The starting design was a 94-residue helical minibinder, modelled against a bacterial protein of the nuclear transport factor 2 family.

Starting binder: SESFANTPEGRALAARAESEEGLTDADQRRIFEIQLQKIDRLKARIKRLQAKVAAVEAKGGKTKRGKRIIARLNRQIKRLYQRAYDVKKGMILT

Target: MDELTVLLDKQAIKEVTDLFSTLDDEKAVAEQMKLLTDDAEITAYMGDSLYSSMRGKADIESTFTRLLGDFDGVYHLNGQLTLNRLTRDEAEGMLYCHVVLVEKQNDKTIIHNNYGRYEDSYVKRDGRWLLRKRTARFTVTDSREQEGAASE

Backbone model:
């Protein structure tokens, strides 16, 4: 592939994975699903323990729609993306992330910090890069009650 | 009622998880559905306990006995929230 095509593909892939996280934070699940293939797979580990595996856009959409509502806040900060494979229509890479989930437990606000990475596969279909498979691995987690409310 | 782990389905899933072949796609989907049902049950228990707290508060929550009951119920609620989060985090950390 020529250098311009490689640059444009790298940028488009980064934008897809960052937008996926941004839409998750906004709980814009229907728009978020447009970034997935129909047969997308998302698997999550906490350390070495398998926690979940979802297959298919419909199951992922139903799960996100149902469970994101349990949290008052969702926040992703994505970091370095390293592609270890890039062809005309396929890519694989790893993306570091910090995911914060905020919920109320009775009248207390709990902040859950999760640090991990995504091992991703992407495909280009009809000129658009889409997420085909994600394995999420979270190895550092910390939860605590919020102290010191934000200014009112 | 019988716990899912002791049902024929629950035992079959555990056996396949320990086998060389591992869990099938259908097994993973079934386990996922069980996790969602578990979240629903935990939420329902939390709601029932919160209603009990409200009832004790209305009938004498400031008494020593009322305060002890509320404290016990709130500890149970806290444990249920923790269990619910542990299930949910594996499905939404993406």
């Amino acid at each position: 592939m020529d250098e311009l095509t490689v640059l444009l593909d790298k940028q488009a892939i980064k934008e897809v994975t960052d937008l996926f996280s941004t839409l998750d934070d906004e709980k814009a699940v229907a728009e978020q699903m447009k970034l997935l293939t129909d047969d997308a797979e998302i698997t999550a580990y906490m350390g070495d323990s398998l926690y979940s595996s979802m297959r298919g856009k419909a199951d992922i959409e139903s799960t996100f729609t149902r469970l994101l509502g349990d949290f008052d806040g969702v926040y992703h900060l994505n970091g370095q993306l390293t592609l270890n494979r890039l062809t005309r229509d396929e890519a694989e890479g790893m993306l570091y992330c910090h995911v914060v989930l905020v919920e109320k437990q009775n009248d207390k606000t709990i902040i859950h910090n999760n640090y991990g990475r995504y091992e991703d596969s992407y495909v280009k279909r009809d000129g658009r890069w889409l997420l085909r498979k994600r394995t999420a691995r979270f190895t550092v987690t910390d939860s605590r009650e919020q102290e010191g409310a934000a200014s009112e | 009622s019988e716990s899912f782990a002791n049902t024929p389905e629950g035992r079959a899933l555990a056996a396949r998880a320990e086998s060389e072949e591992g869990l099938t796609d259908a097994d993973q989907r079934r386990i996922f559905e069980i996790q969602l049902q578990k979240i629903d049950r935990l939420k329902a228990r939390i709601k029932r306990l919160q209603a009990k707290v409200a009832a004790v508060e209305a009938k004498g929550g400031k008494t020593k006995r009322g305060k002890r009951i509320i404290a016990r119920l709130n500890r149970q609620i806290k444990r249920l929230y923790q269990r619910a989060y542990d299930v949910k985090k594996g499905m939404i950390l993406t």

The binder's second helix lay against the target, forming salt bridges with target R55, D59, R66 and D70. Its third helix ran past target L67, F71 and H112, and its tail rested among hydrophobic target residues, including V99, L101 and F138. All structures and effects described here come from computational prediction, not measurement. Each design was compared with the baseline, the best design up to that point.

## Design 1: L93Q+T94S

L93Q+T94S left predicted binding about the same and was not kept. In the binder's tail, Q93 retained leucine's packing against target V99, L101 and F138 but lost M46 and N114. S94 still touched target I42, without threonine's backbone hydrogen bonds to H76 and Y118. New contacts elsewhere, such as binder E18 with target Y45, may have offset these losses.

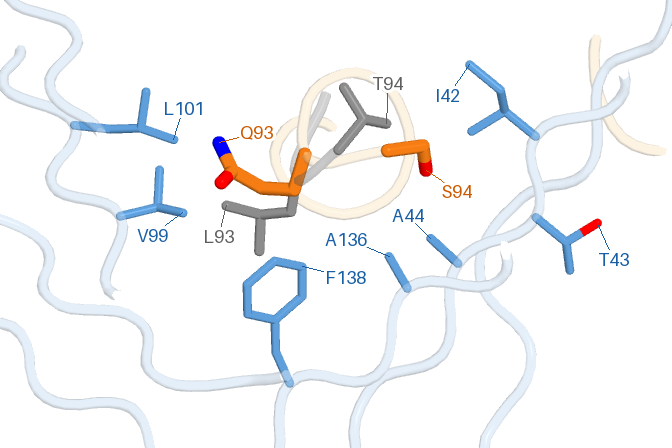
L93Q+T94S near target I42, V99, L101 and F138, with old side chains gray, new ones orange and target residues blue. The close-ups each come from a single predicted structure, whose polar contacts are dashed; the discussion ignores those that don't recur across predictions.

## Design 2: Y85P

Y85P was predicted to impair binding. The tyrosine, in the third helix, had rested against target F71 and H112, whereas proline reached only H112. Proline lacks a backbone amide hydrogen and may have distorted the helix, which would fit the loss of the nearby salt bridge from binder K88 to target D70.

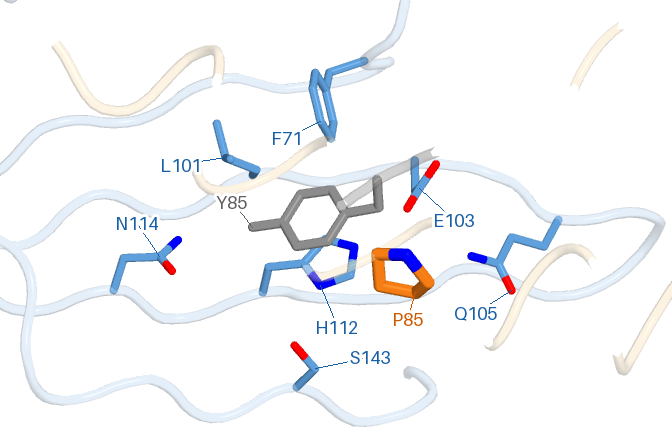
Y85P with target F71, L101 and H112.

## Design 3: K88H+L93W

The predicted effect of K88H+L93W was strongly negative. K88, in the third helix, had formed salt bridges with target D70 and E103, while L93 had sat among hydrophobic side chains. The mutant could not be placed reliably, so its contacts are unknown. Lost charge, added bulk or both could have been responsible.

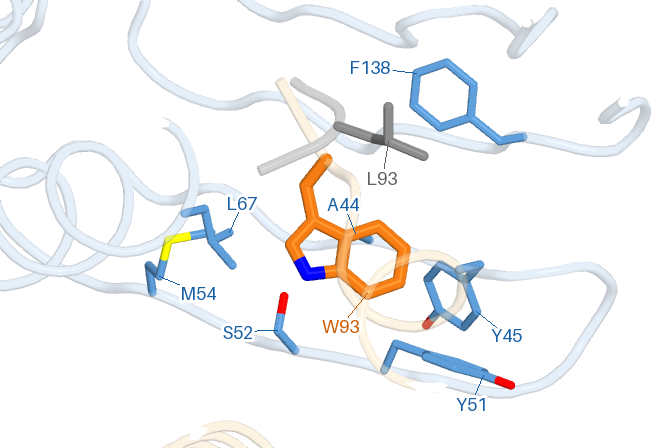
L93W with target Y51, M54, L67 and F138.

## Design 4: I39L+K88G

I39L+K88G had a negative predicted effect. In the second helix, I39 had packed against target L67, but leucine only grazed L67 and D70. Glycine at 88, having no side chain, gave up lysine's packing and salt bridges. Both positions lost contact, so neither mutation can be blamed alone.

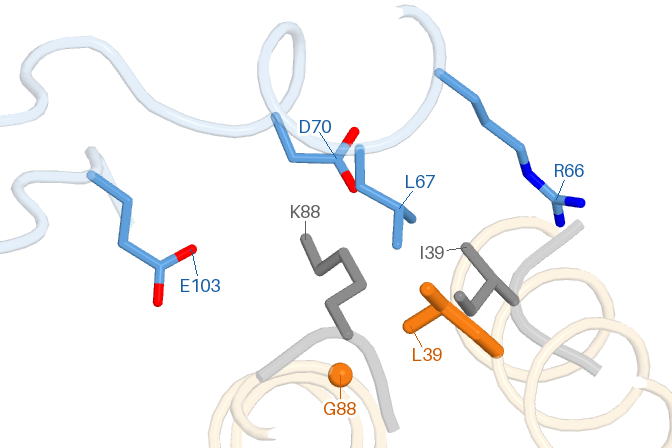
I39L+K88G with target R66, L67, D70 and E103.

## Design 5: K88N

K88N was predicted to impair binding greatly. No dependable arrangement of the complex emerged, but this single mutation showed that position 88 was sensitive. Asparagine is neutral and probably too short to replace lysine's links to target D70 and E103. The contacts do not explain why the glycine-containing design suffered less.

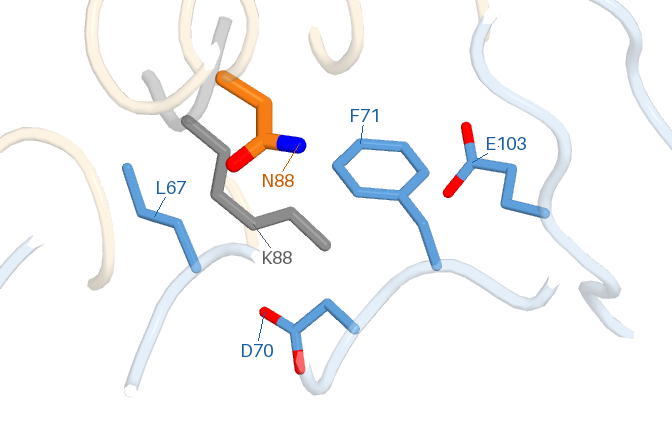
K88N with target L67, D70, F71 and E103.

## Design 6: Y81F

Y81F made little difference to predicted binding and was set aside. In the third helix, Y81 had touched target Q105 and N106 and formed a hydrogen bond to the N106 backbone. Phenylalanine, lacking the hydroxyl, kept only Q105, suggesting that the bond contributed little.

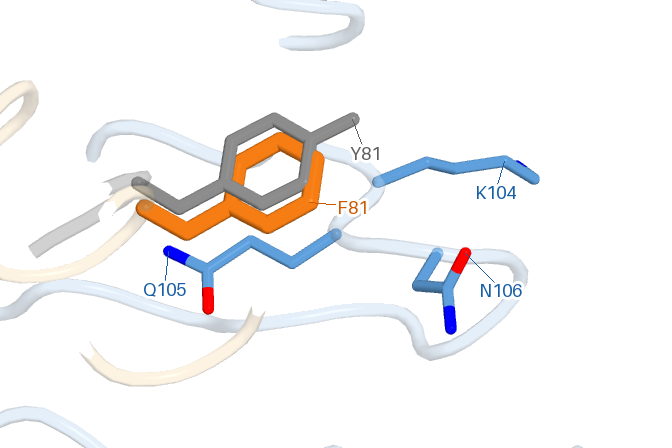
Y81F beside target K104, Q105 and N106.

## Design 7: K88Y

The predicted effect of K88Y was neutral, so the starting design remained the baseline. Tyrosine gave up the salt bridges but still packed against target L67 and D70, added F71, and formed a hydrogen bond to D70. A positive charge therefore seemed dispensable if the side chain could reach D70 with a polar group.

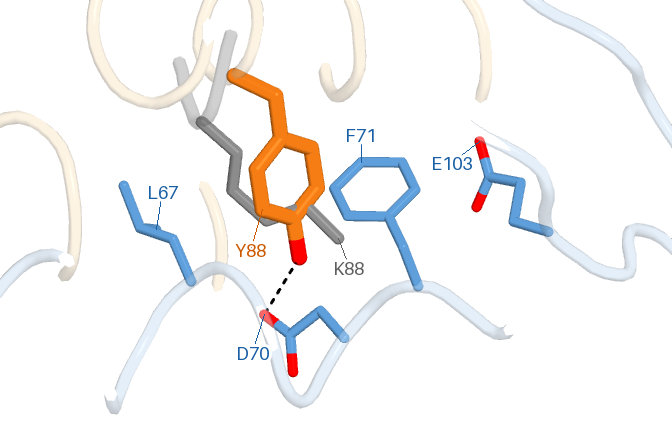
K88Y among target L67, D70, F71 and E103.

## Design 8: D25T

D25T was predicted to improve binding and entered the baseline. In the second helix, aspartate's salt bridge and packing with target R55 gave way to a hydrogen bond from threonine. That exchange alone does not readily explain a gain. The benefit may have arisen near the binder's N-terminus, where S3 now met target Y51 and F4 met L50 and Y51, even as binder F32 lost contact with target S52 and M54.

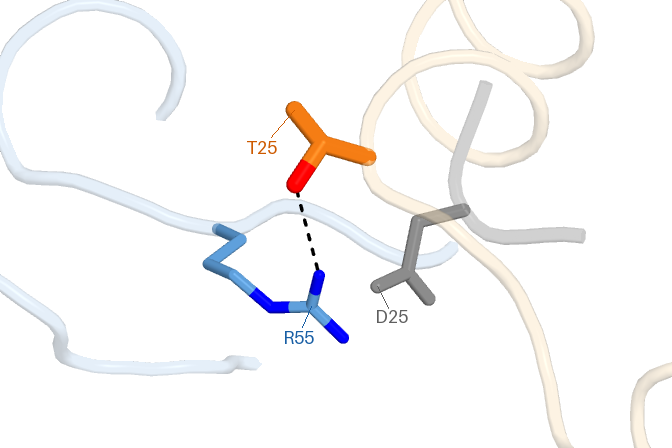
D25T beside target R55.

## Design 9: K88L

On the D25T baseline, K88L had a strongly negative predicted effect. Here lysine had formed a salt bridge with target D70 and leaned against F71. Leucine touched both but could offer the carboxylate neither a charge nor a hydrogen bond. Set beside the tolerated tyrosine, this suggested that packing alone was insufficient at position 88.

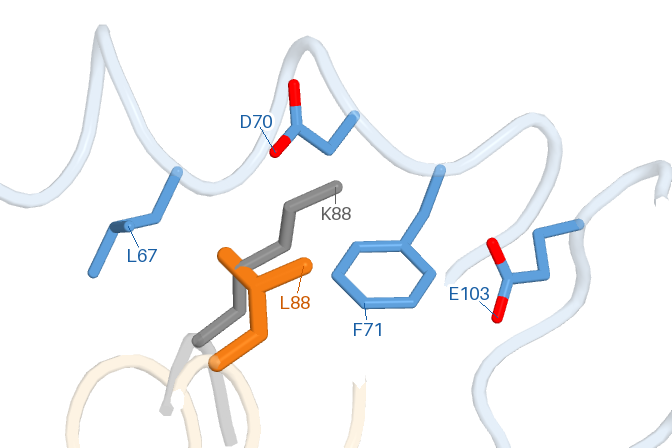
K88L with target L67, D70, F71 and E103.

## Design 10: I92D

I92D was predicted to impair binding severely. At the end of the third helix, isoleucine had nestled against target L67, F71 and L101, of which aspartate kept only L67. Moving a charged group from water into nonpolar surroundings is costly, which probably compounded the lost packing.

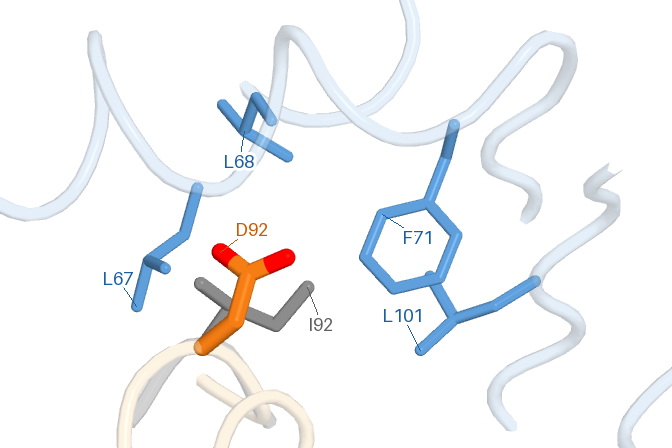
I92D with target L67, L68, F71 and L101.

## Design 11: F4Q

For F4Q, the predicted effect was negative. The phenylalanine in the binder's N-terminal loop had lain against target L50 and Y51, while glutamine found no lasting contact. No other contacts changed, which suggested that this patch favored a nonpolar partner.

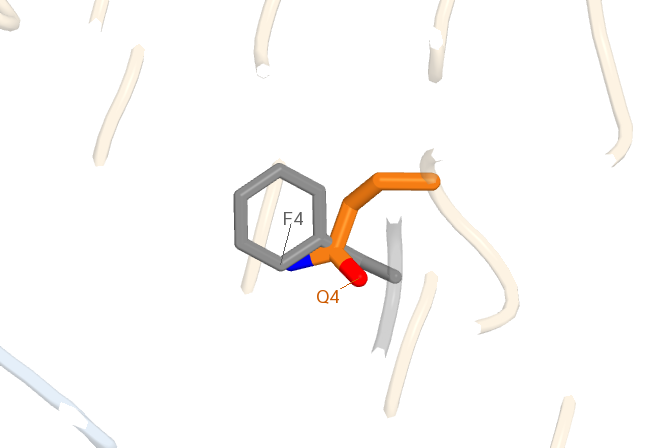
F4Q, with the old binder laid onto the new pose and no target residue close enough to draw.

## Design 12: E2Q+L23T

E2Q+L23T was predicted to impair binding. Both loop positions had been peripheral, with E2 brushing target Y51 and L23 skimming L50, S53 and R55. Neither replacement held a steady contact, and binder F4 lost target L50 while binder Q28 lost its hydrogen bond to target E41. The effect may thus have been indirect, and it cannot be assigned to either mutation.

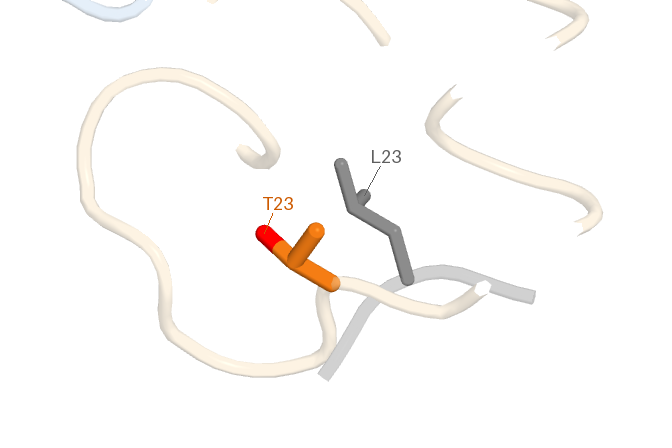
L23T, with the old binder overlaid on the new pose and no target residue within drawing range.

## Design 13: F4V

F4V had a positive predicted effect and was carried forward with D25T. Valine preserved the packing against target L50 and Y51 and added a hydrogen bond between its own backbone and that of L50. Small and beta-branched, valine suits an extended backbone and may have let the loop settle alongside this target strand, while supplying the nonpolar surface that glutamine lacked. Binder A14 and I31 also gained contacts, with target L50 and S52 respectively.

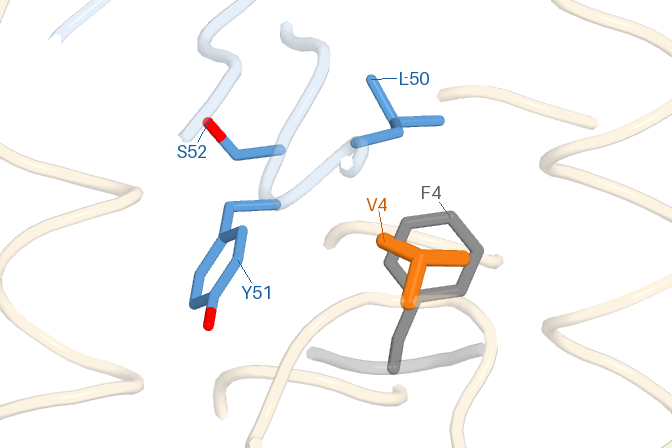
F4V beside target L50, Y51 and S52.

## Design 14: Y81D

With Y81D, predicted binding was essentially unchanged, and the baseline kept its tyrosine. Aspartate still touched target Q105 but not N106, and binder Q50 lost its hydrogen bond to N106 as well. As with Y81F, contact with this target loop residue appeared to matter little.

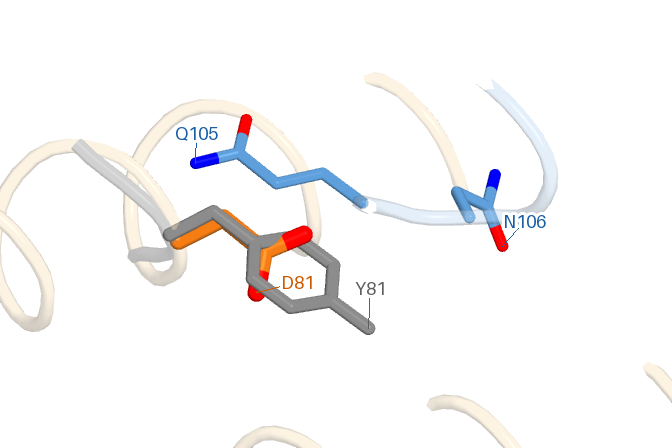
Y81D near target Q105 and N106.

## Design 15: F32L+K43E

F32L+K43E was predicted to improve binding, and both second-helix mutations were kept. L32 retained phenylalanine's contacts with target M54 and D59 and added T63. The charge reversal at 43 exchanged a salt bridge with target D70 for one with R66, although it left glutamate near the like-charged D70. Elsewhere, binder L23 gained a backbone hydrogen bond to target R55, and binder L36 lost contact with R66. A better fit of leucine, the new charge pairing or both may have helped, as neither mutation was tested alone.

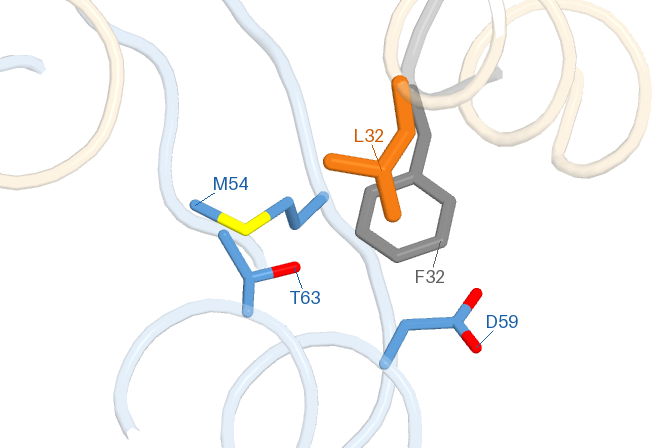
F32L with target M54, D59 and T63.

## The resulting design

The best design overall carried F4V+D25T+F32L+K43E and was predicted to bind far better than the starting design.

Final binder: SESVANTPEGRALAARAESEEGLTTADQRRILEIQLQKIDRLEARIKRLQAKVAAVEAKGGKTKRGKRIIARLNRQIKRLYQRAYDVKKGMILT

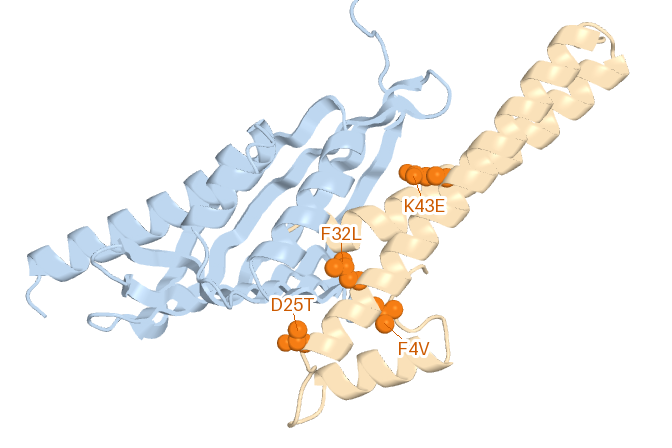
The whole final complex, with the target pale blue, the binder pale orange and side chains that differ from the start as orange spheres.

The predictions favor a binder that covers the target's nonpolar patches and gives the neighboring charges a polar partner. Binder position 92 suits a hydrophobic side chain against target L67, F71 and L101. Position 88 suits a long side chain with a polar tip for target D70, such as lysine or tyrosine. Position 4 suits a nonpolar residue beside target L50 and Y51, with valine preferred to phenylalanine. Along the second helix, threonine is favored at 25, as is the combination of leucine at 32 and glutamate at 43, facing target M54 and R66 respectively.

Binder position 81 appears permissive, and the tail tolerated glutamine and serine together at 93 and 94. The predictions argue against proline at 85, aspartate at 92, glutamine at 4, the paired loop mutations E2Q+L23T, and a short or purely nonpolar side chain at 88.